Designing a minibinder against Rpo4

The surface this binder covers has two parts: an extended strand near the target's N-terminus, and a group of helices that offer aromatic and aliphatic side chains. The target is Rpo4, a subunit of DNA-directed RNA polymerase from Candidatus Lokiarchaeota. All structures and binding effects described here are computed predictions, not experimental findings.

Target sequence: MVKKIIKEELVSIPEVKEIMEELFEKMEQIETIQPDPFQDATYEYVHNFSKMSAEVAKKIIKMLVKDYSMDIEYAIQIVNIDPNYHQELRVILEKDVTLRDLSDEDLDIMIQKIRDLQA

Starting binder, 63 residues: EEVDFDALREDGESQPFPVGEDDDGEIEAYLVVSNPEALGSPDPDDIREIANVQFRLVFVEDD

A model of the two together, with the target as the first chain:
Amino acid sequence: MVKKIIKEELVSIPEVKEIMEELFEKMEQIETIQPDPFQDATYEYVHNFSKMSAEVAKKIIKMLVKDYSMDIEYAIQIVNIDPNYHQELRVILEKDVTLRDLSDEDLDIMIQKIRDLQA
Amino acid sequence: EEVDFDALREDGESQPFPVGEDDDGEIEAYLVVSNPEALGSPDPDDIREIANVQFRLVFVEDD
Repeated sequence: MVKKIIKEELVSIPEVKEIMEELFEKMEQIETIQPDPFQDATYEYVHNFSKMSAEVAKKIIKMLVKDYSMDIEYAIQIVNIDPNYHQELRVILEKDVTLRDLSDEDLDIMIQKIRDLQA
Repeated sequence: EEVDFDALREDGESQPFPVGEDDDGEIEAYLVVSNPEALGSPDPDDIREIANVQFRLVFVEDD
């Protein structure tokens, strides 16, 4: 039977880390199944690059999409990078025709909102 | 083999691998990695220059 794609969604590094920890836990219960090299490389990447919990990442992504009408791909990049300075936000948002015109002060407010959800 | 992995990915993306089922167990989820060559980066602080790796969950109906 031909497979049917129901939906696709982008996910952040912290979310992938959570997903893969659950996957590897299931694979460990079946002793004859081991992660292949690509699964291992993927986990090493998300383990090393994750800056926050999946729960916090989801909260930040929701806030950015809701409060700034941000395309989810940019919100995900923000949680993956976890910027400290508004200049980093400008790099991420340079292709967003609305958000690229935010002032430095507005971007500093965005960083503060992000920091507040990490507290 | 009912899942055509080439249909789940774009050129240059990884071969999808299964990561589990949805909450009800009726839908399978696959992880697809864009730009998988970037997974070998050893410095976690360099990813902010570019979001070089993107992750997609692809949900497919099982049967």

In the starting model, the binder's third strand pairs with the target strand through backbone hydrogen bonds from Phe55, Leu57, Phe59 and Glu61. Binder Phe17, Leu39 and Phe55 rest against the target helices. Each candidate makes one mutation in the reference, meaning the best design so far, and is compared with it.

1. Problem: Does D63A hurt binding? Solution: No, predicted binding is essentially unchanged. Asp63, the binder's last residue, has no lasting contact with the target. Alanine lies against target Val2 and forms a backbone hydrogen bond with it, but this attachment at the tip of the chain brings no clear benefit. The starting design remains the reference.

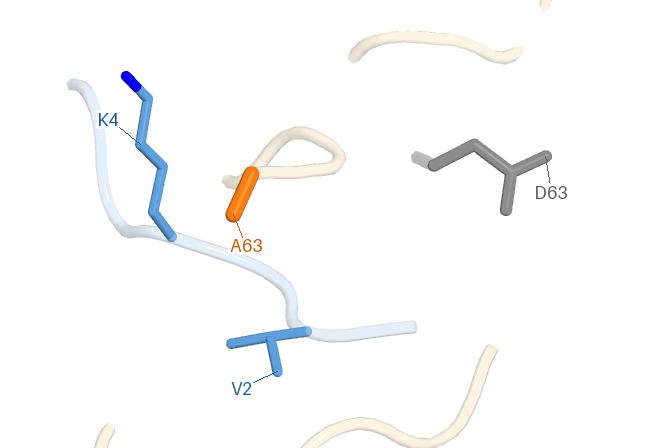
D63A near target Val2 and Lys4, with the old binder overlaid on the new pose, the old side chain in gray, the new one in orange and target residues in blue. Dashes in these pictures mark polar contacts in a single prediction; the description keeps to bonds found in a majority of the models.

2. Problem: Does the binder bind better with R56K? Solution: No, it is predicted to bind about the same. On the binder's third strand, Arg56 forms a salt bridge with target Glu8 and touches target Leu10. Lysine loses the Leu10 contact but keeps the bridge, which suggests that either positive side chain can serve here. Arg56 stays.

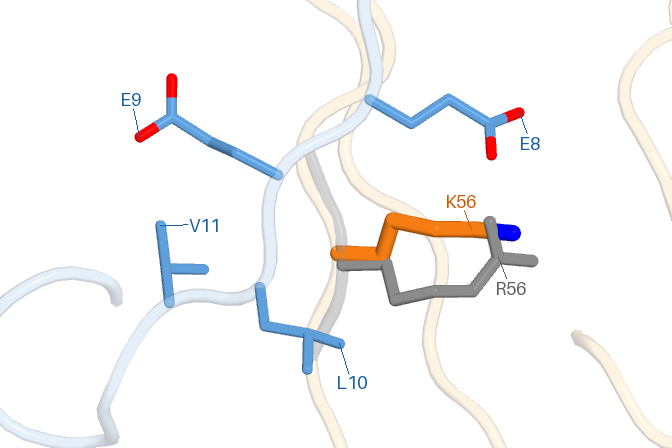
R56K beside target Glu8, Glu9, Leu10 and Val11.

3. Problem: Does the A7K variant hold the target more tightly? Solution: Seemingly not; its modelled grip stays similar. Ala7, in the binder's opening loop, only grazes target Ile5, and the longer, charged lysine finds no stable partner. Little is lost or gained, and the reference stands.

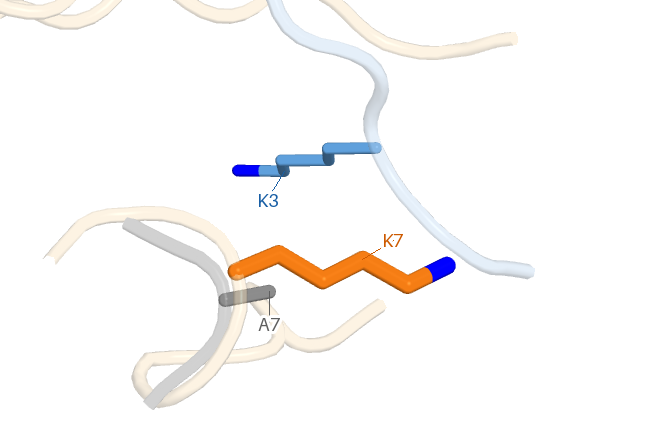
A7K shown with target Lys3.

4. Problem: Does I50R hurt binding? Solution: No, it is predicted to help. Ile50, on the binder's second helix, makes no consistent contact. Arginine lies against target Phe49 and Ile81 and hydrogen-bonds to the Ile81 backbone, so its long hydrocarbon stem and polar tip both appear useful. Other links form too: binder Arg48 makes a salt bridge with target Glu94, while the binder's Ala51 backbone and Gln54 hydrogen-bond to target Gln77 and Glu73, respectively. This candidate becomes the reference.

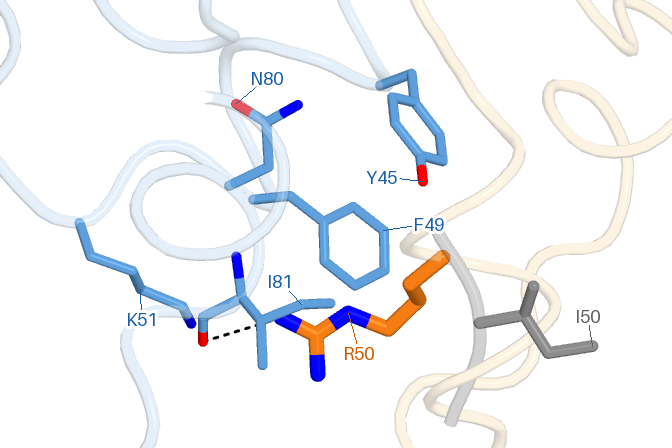
I50R among target Tyr45, Phe49, Lys51, Asn80 and Ile81, with the old binder overlaid on the new pose.

5. Problem: With Arg50 in place, does the binder bind better with D63A? Solution: No, the prediction is about the same. In this reference, binder Asp63 already has the backbone hydrogen bond to target Val2 and also touches target Lys4. Alanine keeps that bond, which needs no particular side chain, and leans on Val2 instead. Asp63 stays.

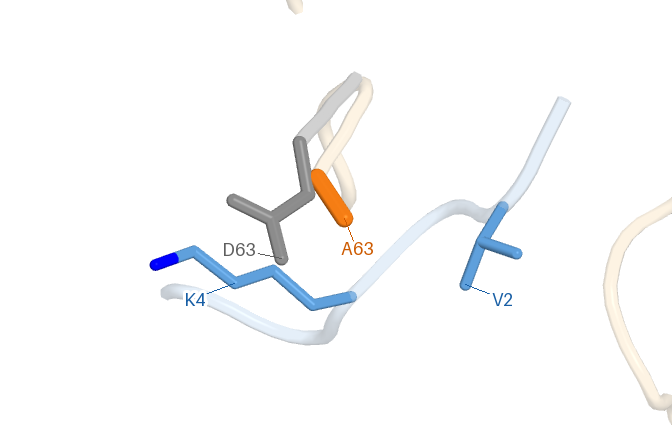
D63A beside target Val2 and Lys4.

6. Problem: Does the P18L variant hold on more tightly? Solution: Seemingly not; its computed grip is similar. Pro18, on the binder's first strand, only skims target Leu23 and Gln39, and leucine does likewise. Leucine usually suits a strand better than proline, but it adds no real packing here and is not kept.

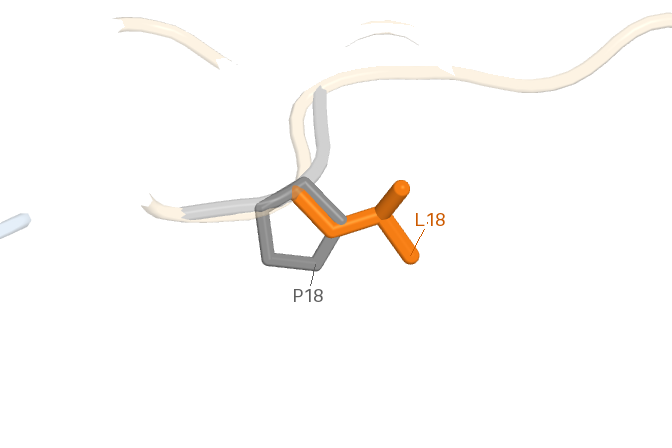
P18L, with no target residue near enough to draw.

7. Problem: Does E28Q weaken binding? Solution: No, modelled binding is essentially unchanged. Glu28, on the binder's second strand, forms a salt bridge with target Lys3. Glutamine, similar in shape but neutral, hydrogen-bonds to the same lysine, so the negative charge looks dispensable. The reference keeps Glu28.

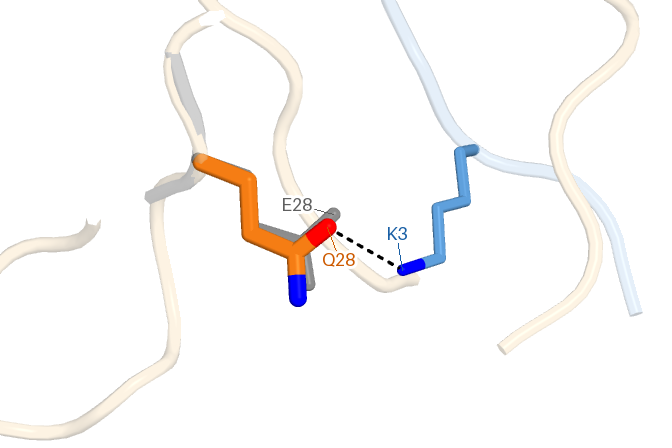
E28Q next to target Lys3.

8. Problem: Does the binder do better with E1K? Solution: No, expected binding is about the same. Binder Glu1 rests against target Met1, whereas lysine only brushes target Val2 and Lys3. Chain ends are often mobile, which may be why reversing the charge matters so little. The mutation is set aside.

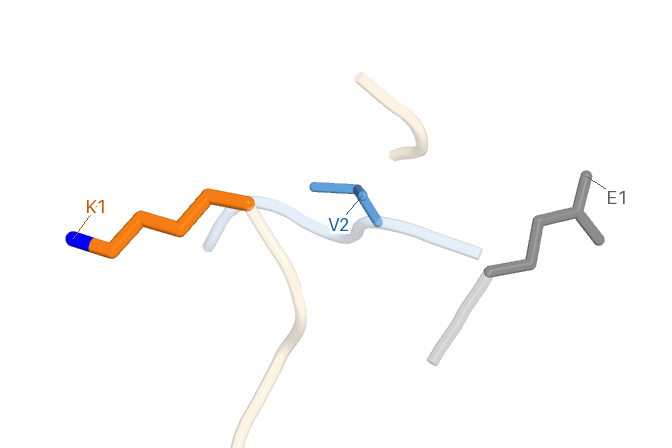
E1K near target Val2, with the old binder overlaid on the new pose.

9. Problem: Does the D62Y variant grip the target more tightly? Solution: Seemingly not; its predicted hold stays similar. Asp62, at the end of the binder's third strand, touches target Met1 and forms a salt bridge with target Lys3. Tyrosine gives these up to lie against Lys3, and binder Tyr30 gains a hydrogen bond to that lysine. The exchange appears roughly even, and Asp62 stays.

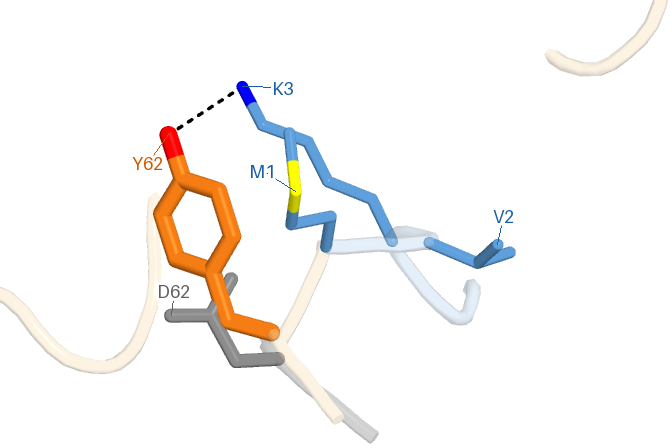
D62Y beside target Met1, Val2 and Lys3.

10. Problem: Does R50K hurt binding? Solution: Yes, it hurts predicted binding. Lysine still reaches from the binder's second helix to target Phe49 and Ile81, but it lacks arginine's hydrogen bond to the Ile81 backbone, and its charge sits close to target Lys51. The missing bond and the repulsion probably both contribute. Positive charge alone does not replace Arg50, which stays.

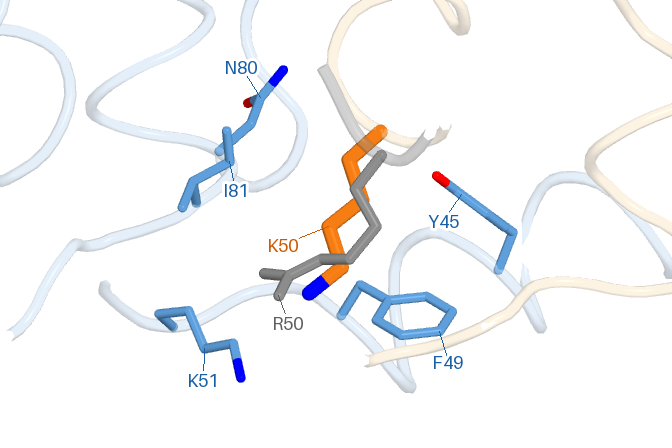
R50K among target Tyr45, Phe49, Lys51, Asn80 and Ile81.

11. Problem: Does the binder bind better with F5L? Solution: Yes, it is predicted to bind better. Neither phenylalanine nor leucine at this position in the binder's opening loop keeps in contact with the target. A salt bridge appears elsewhere, between binder Asp63 and target Lys4, but no contact at the mutated site explains the gain. This candidate, carrying I50R and F5L, becomes the reference.

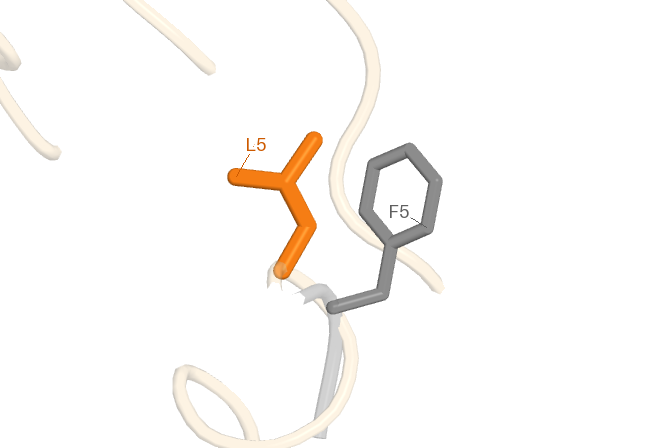
F5L, with no target residue close enough to show.

12. Problem: Does the E2T variant hold on more tightly? Solution: Seemingly not; its modelled grip stays similar. Binder Glu2 has no regular partner, and threonine makes only glancing contact with target Met1. The bridge from binder Asp63 to target Lys4 disappears at no clear cost, which argues against it as the sole reason for the F5L result. The reference is unchanged.

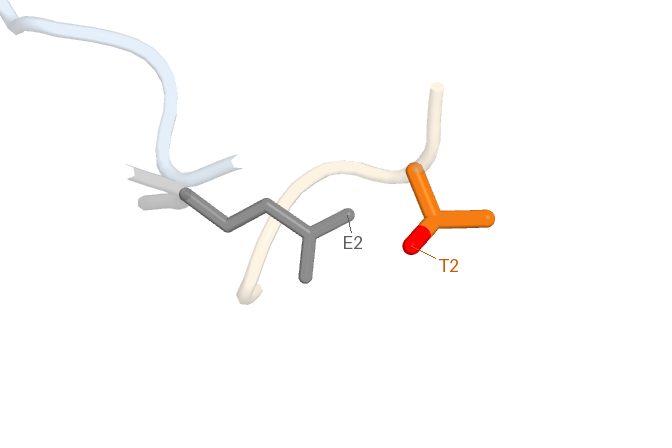
E2T, with the old binder overlaid on the new pose and no target residue in drawing range.

13. Problem: Does L39Q hurt binding? Solution: Yes, predicted binding is far worse. Leu39, on the binder's first helix, nestles against target Phe38, Thr42 and Tyr45, and glutamine holds none of these contacts. Binder Pro36 and Pro42 also lose touch with target Phe38 and Phe49, respectively, and binder Arg50 loses its bond to the backbone of target Ile81. A polar amide probably suits this largely nonpolar patch poorly, unsettling its neighbours as well. Leu39 stays.

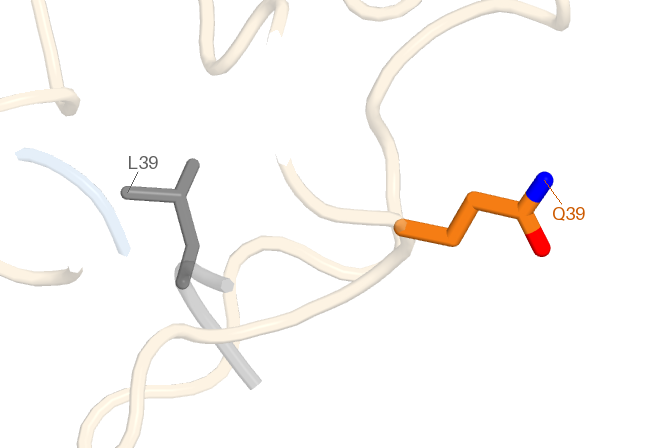
L39Q, with the old binder overlaid on the new pose and no target residue near enough to draw.

14. Problem: Does the binder bind better with F59E? Solution: No, it is predicted to bind worse. Phe59, on the binder's third strand, lies across target Ile6, Lys7 and Glu9. Glutamate keeps the backbone hydrogen bonds and contacts with Ile6 and Lys7 but no longer touches Glu9, and the bridge from binder Asp63 to target Lys4 also goes. A broad, neutral ring likely covers this spot better than an acid that Glu9 could repel. Phe59 stays.

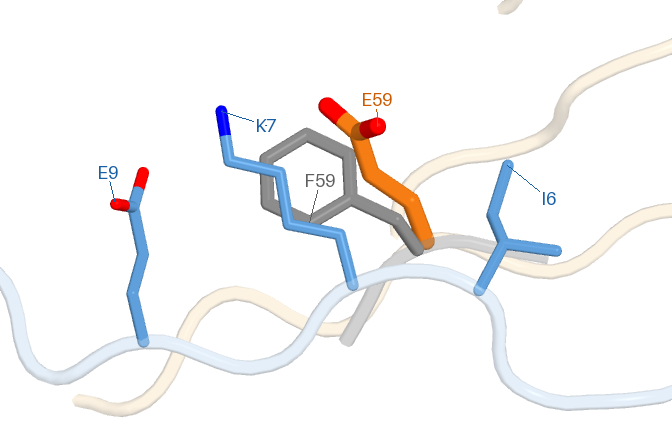
F59E beside target Ile6, Lys7 and Glu9.

15. Problem: Does the L57V variant hold the target more tightly? Solution: Seemingly not; its computed grip is similar. Binder Leu57 pairs its backbone with target Glu9 and touches target Val11 and Ile19. The shorter valine loses only Ile19, while binder Phe17 picks up target Leu23. That contact, or valine's preference for strands, may offset the loss. The reference keeps Leu57.

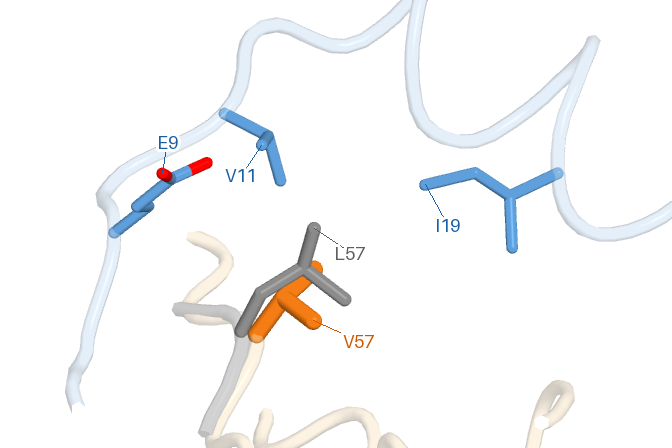
L57V with target Glu9, Val11 and Ile19.

16. Problem: Does R48H weaken binding? Solution: Yes, modelled binding is weaker. Arg48, on the binder's second helix, rests on target Val91 and forms a salt bridge with target Glu94. Histidine, shorter and mostly neutral, loses the bridge and scarcely reaches Val91. Contacts also shift farther away, with binder Phe17 trading target Met20 and Phe38 for Ile19, so the lost bridge may be only part of the cause. Arg48 stays.

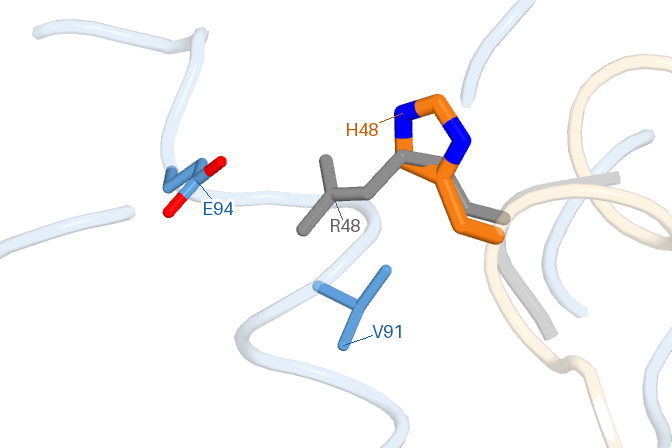
R48H near target Val91 and Glu94.

17. Problem: Does the binder do better with L31M? Solution: No, predicted binding is about the same. Leu31, on the binder's second strand, touches target Val16, and methionine extends to target Val11 and Ile19 as well. The cost of holding a more flexible side chain still may cancel the extra packing. The mutation is not carried forward.

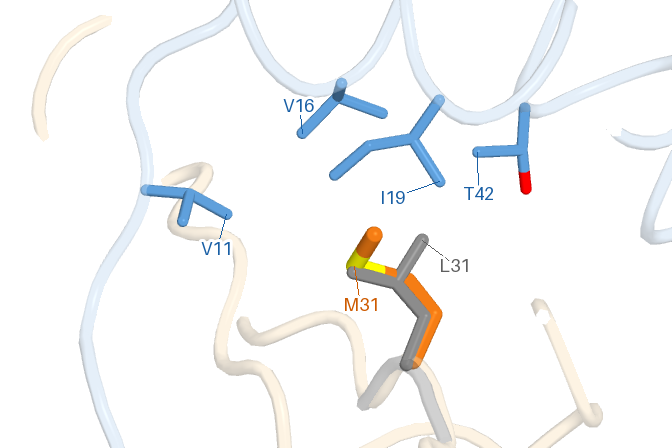
L31M among target Val11, Val16, Ile19 and Thr42.

18. Problem: Does the R50I variant, which restores the starting residue, hold on more tightly? Solution: Seemingly not; its predicted grip loosens. This time binder Ile50 does touch target Phe49, Asn80 and Ile81, but its side chain cannot make the hydrogen bonds that Arg50 now gives to the Asn80 and Ile81 backbone. Together with the lysine result, this suggests that those bonds are what set arginine apart. Arg50 stays.

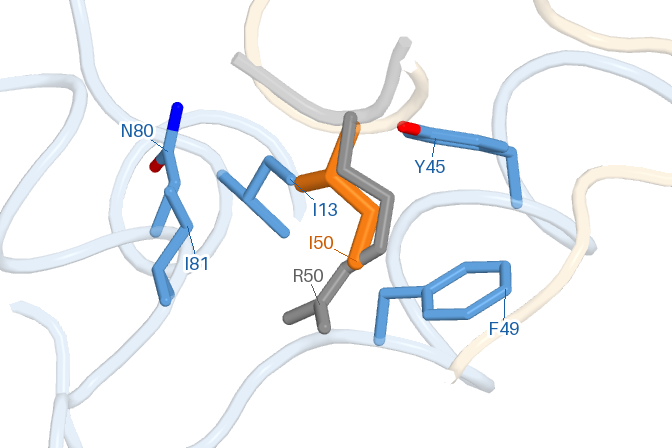
R50I among target Ile13, Tyr45, Phe49, Asn80 and Ile81.

The best design overall carries F5L and I50R. It is predicted to bind far better than the starting design, and its interface is modelled with confidence.

Final binder: EEVDLDALREDGESQPFPVGEDDDGEIEAYLVVSNPEALGSPDPDDIRERANVQFRLVFVEDD

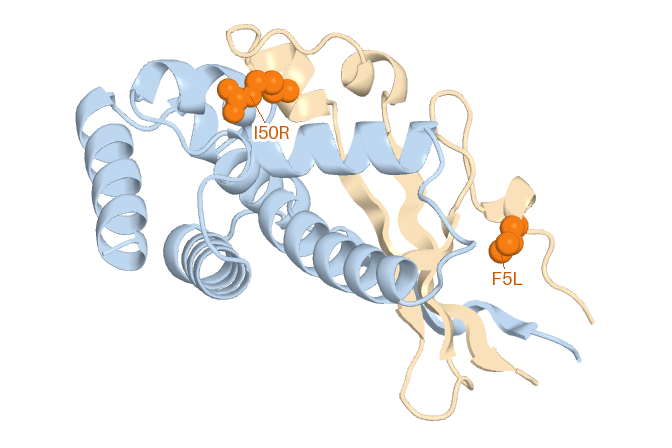
The whole final complex, with the target in pale blue, the binder in pale orange and the side chains changed by F5L and I50R as orange spheres.

So what does Rpo4 want from a binder? Along its N-terminal strand, the predictions favor a partner strand that combines backbone pairing with side-chain cover. Binder Phe59 does better than glutamate even though both pair with the target backbone. Binder position 57 accepts leucine or valine, and position 56 accepts arginine or lysine opposite target Glu8. Binder Phe17 and Phe55 are well packed in the models, though no candidate tests them.

On the target helices, the predictions favor a hydrophobic leucine at binder position 39, against target Phe38, Thr42 and Tyr45. They also favor two binder arginines: Arg50, to lie on target Phe49 and bond to the backbone of target Asn80 and Ile81, and Arg48, to reach target Glu94. Away from direct contact, leucine is preferred to phenylalanine at binder position 5, for reasons that remain unclear.

The changes to avoid, by these predictions, are a polar glutamine at binder position 39 above all, along with glutamate at 59, histidine at 48, and lysine or isoleucine at 50. The mutations tried at the very ends of the binder make little predicted difference, even when they add a contact.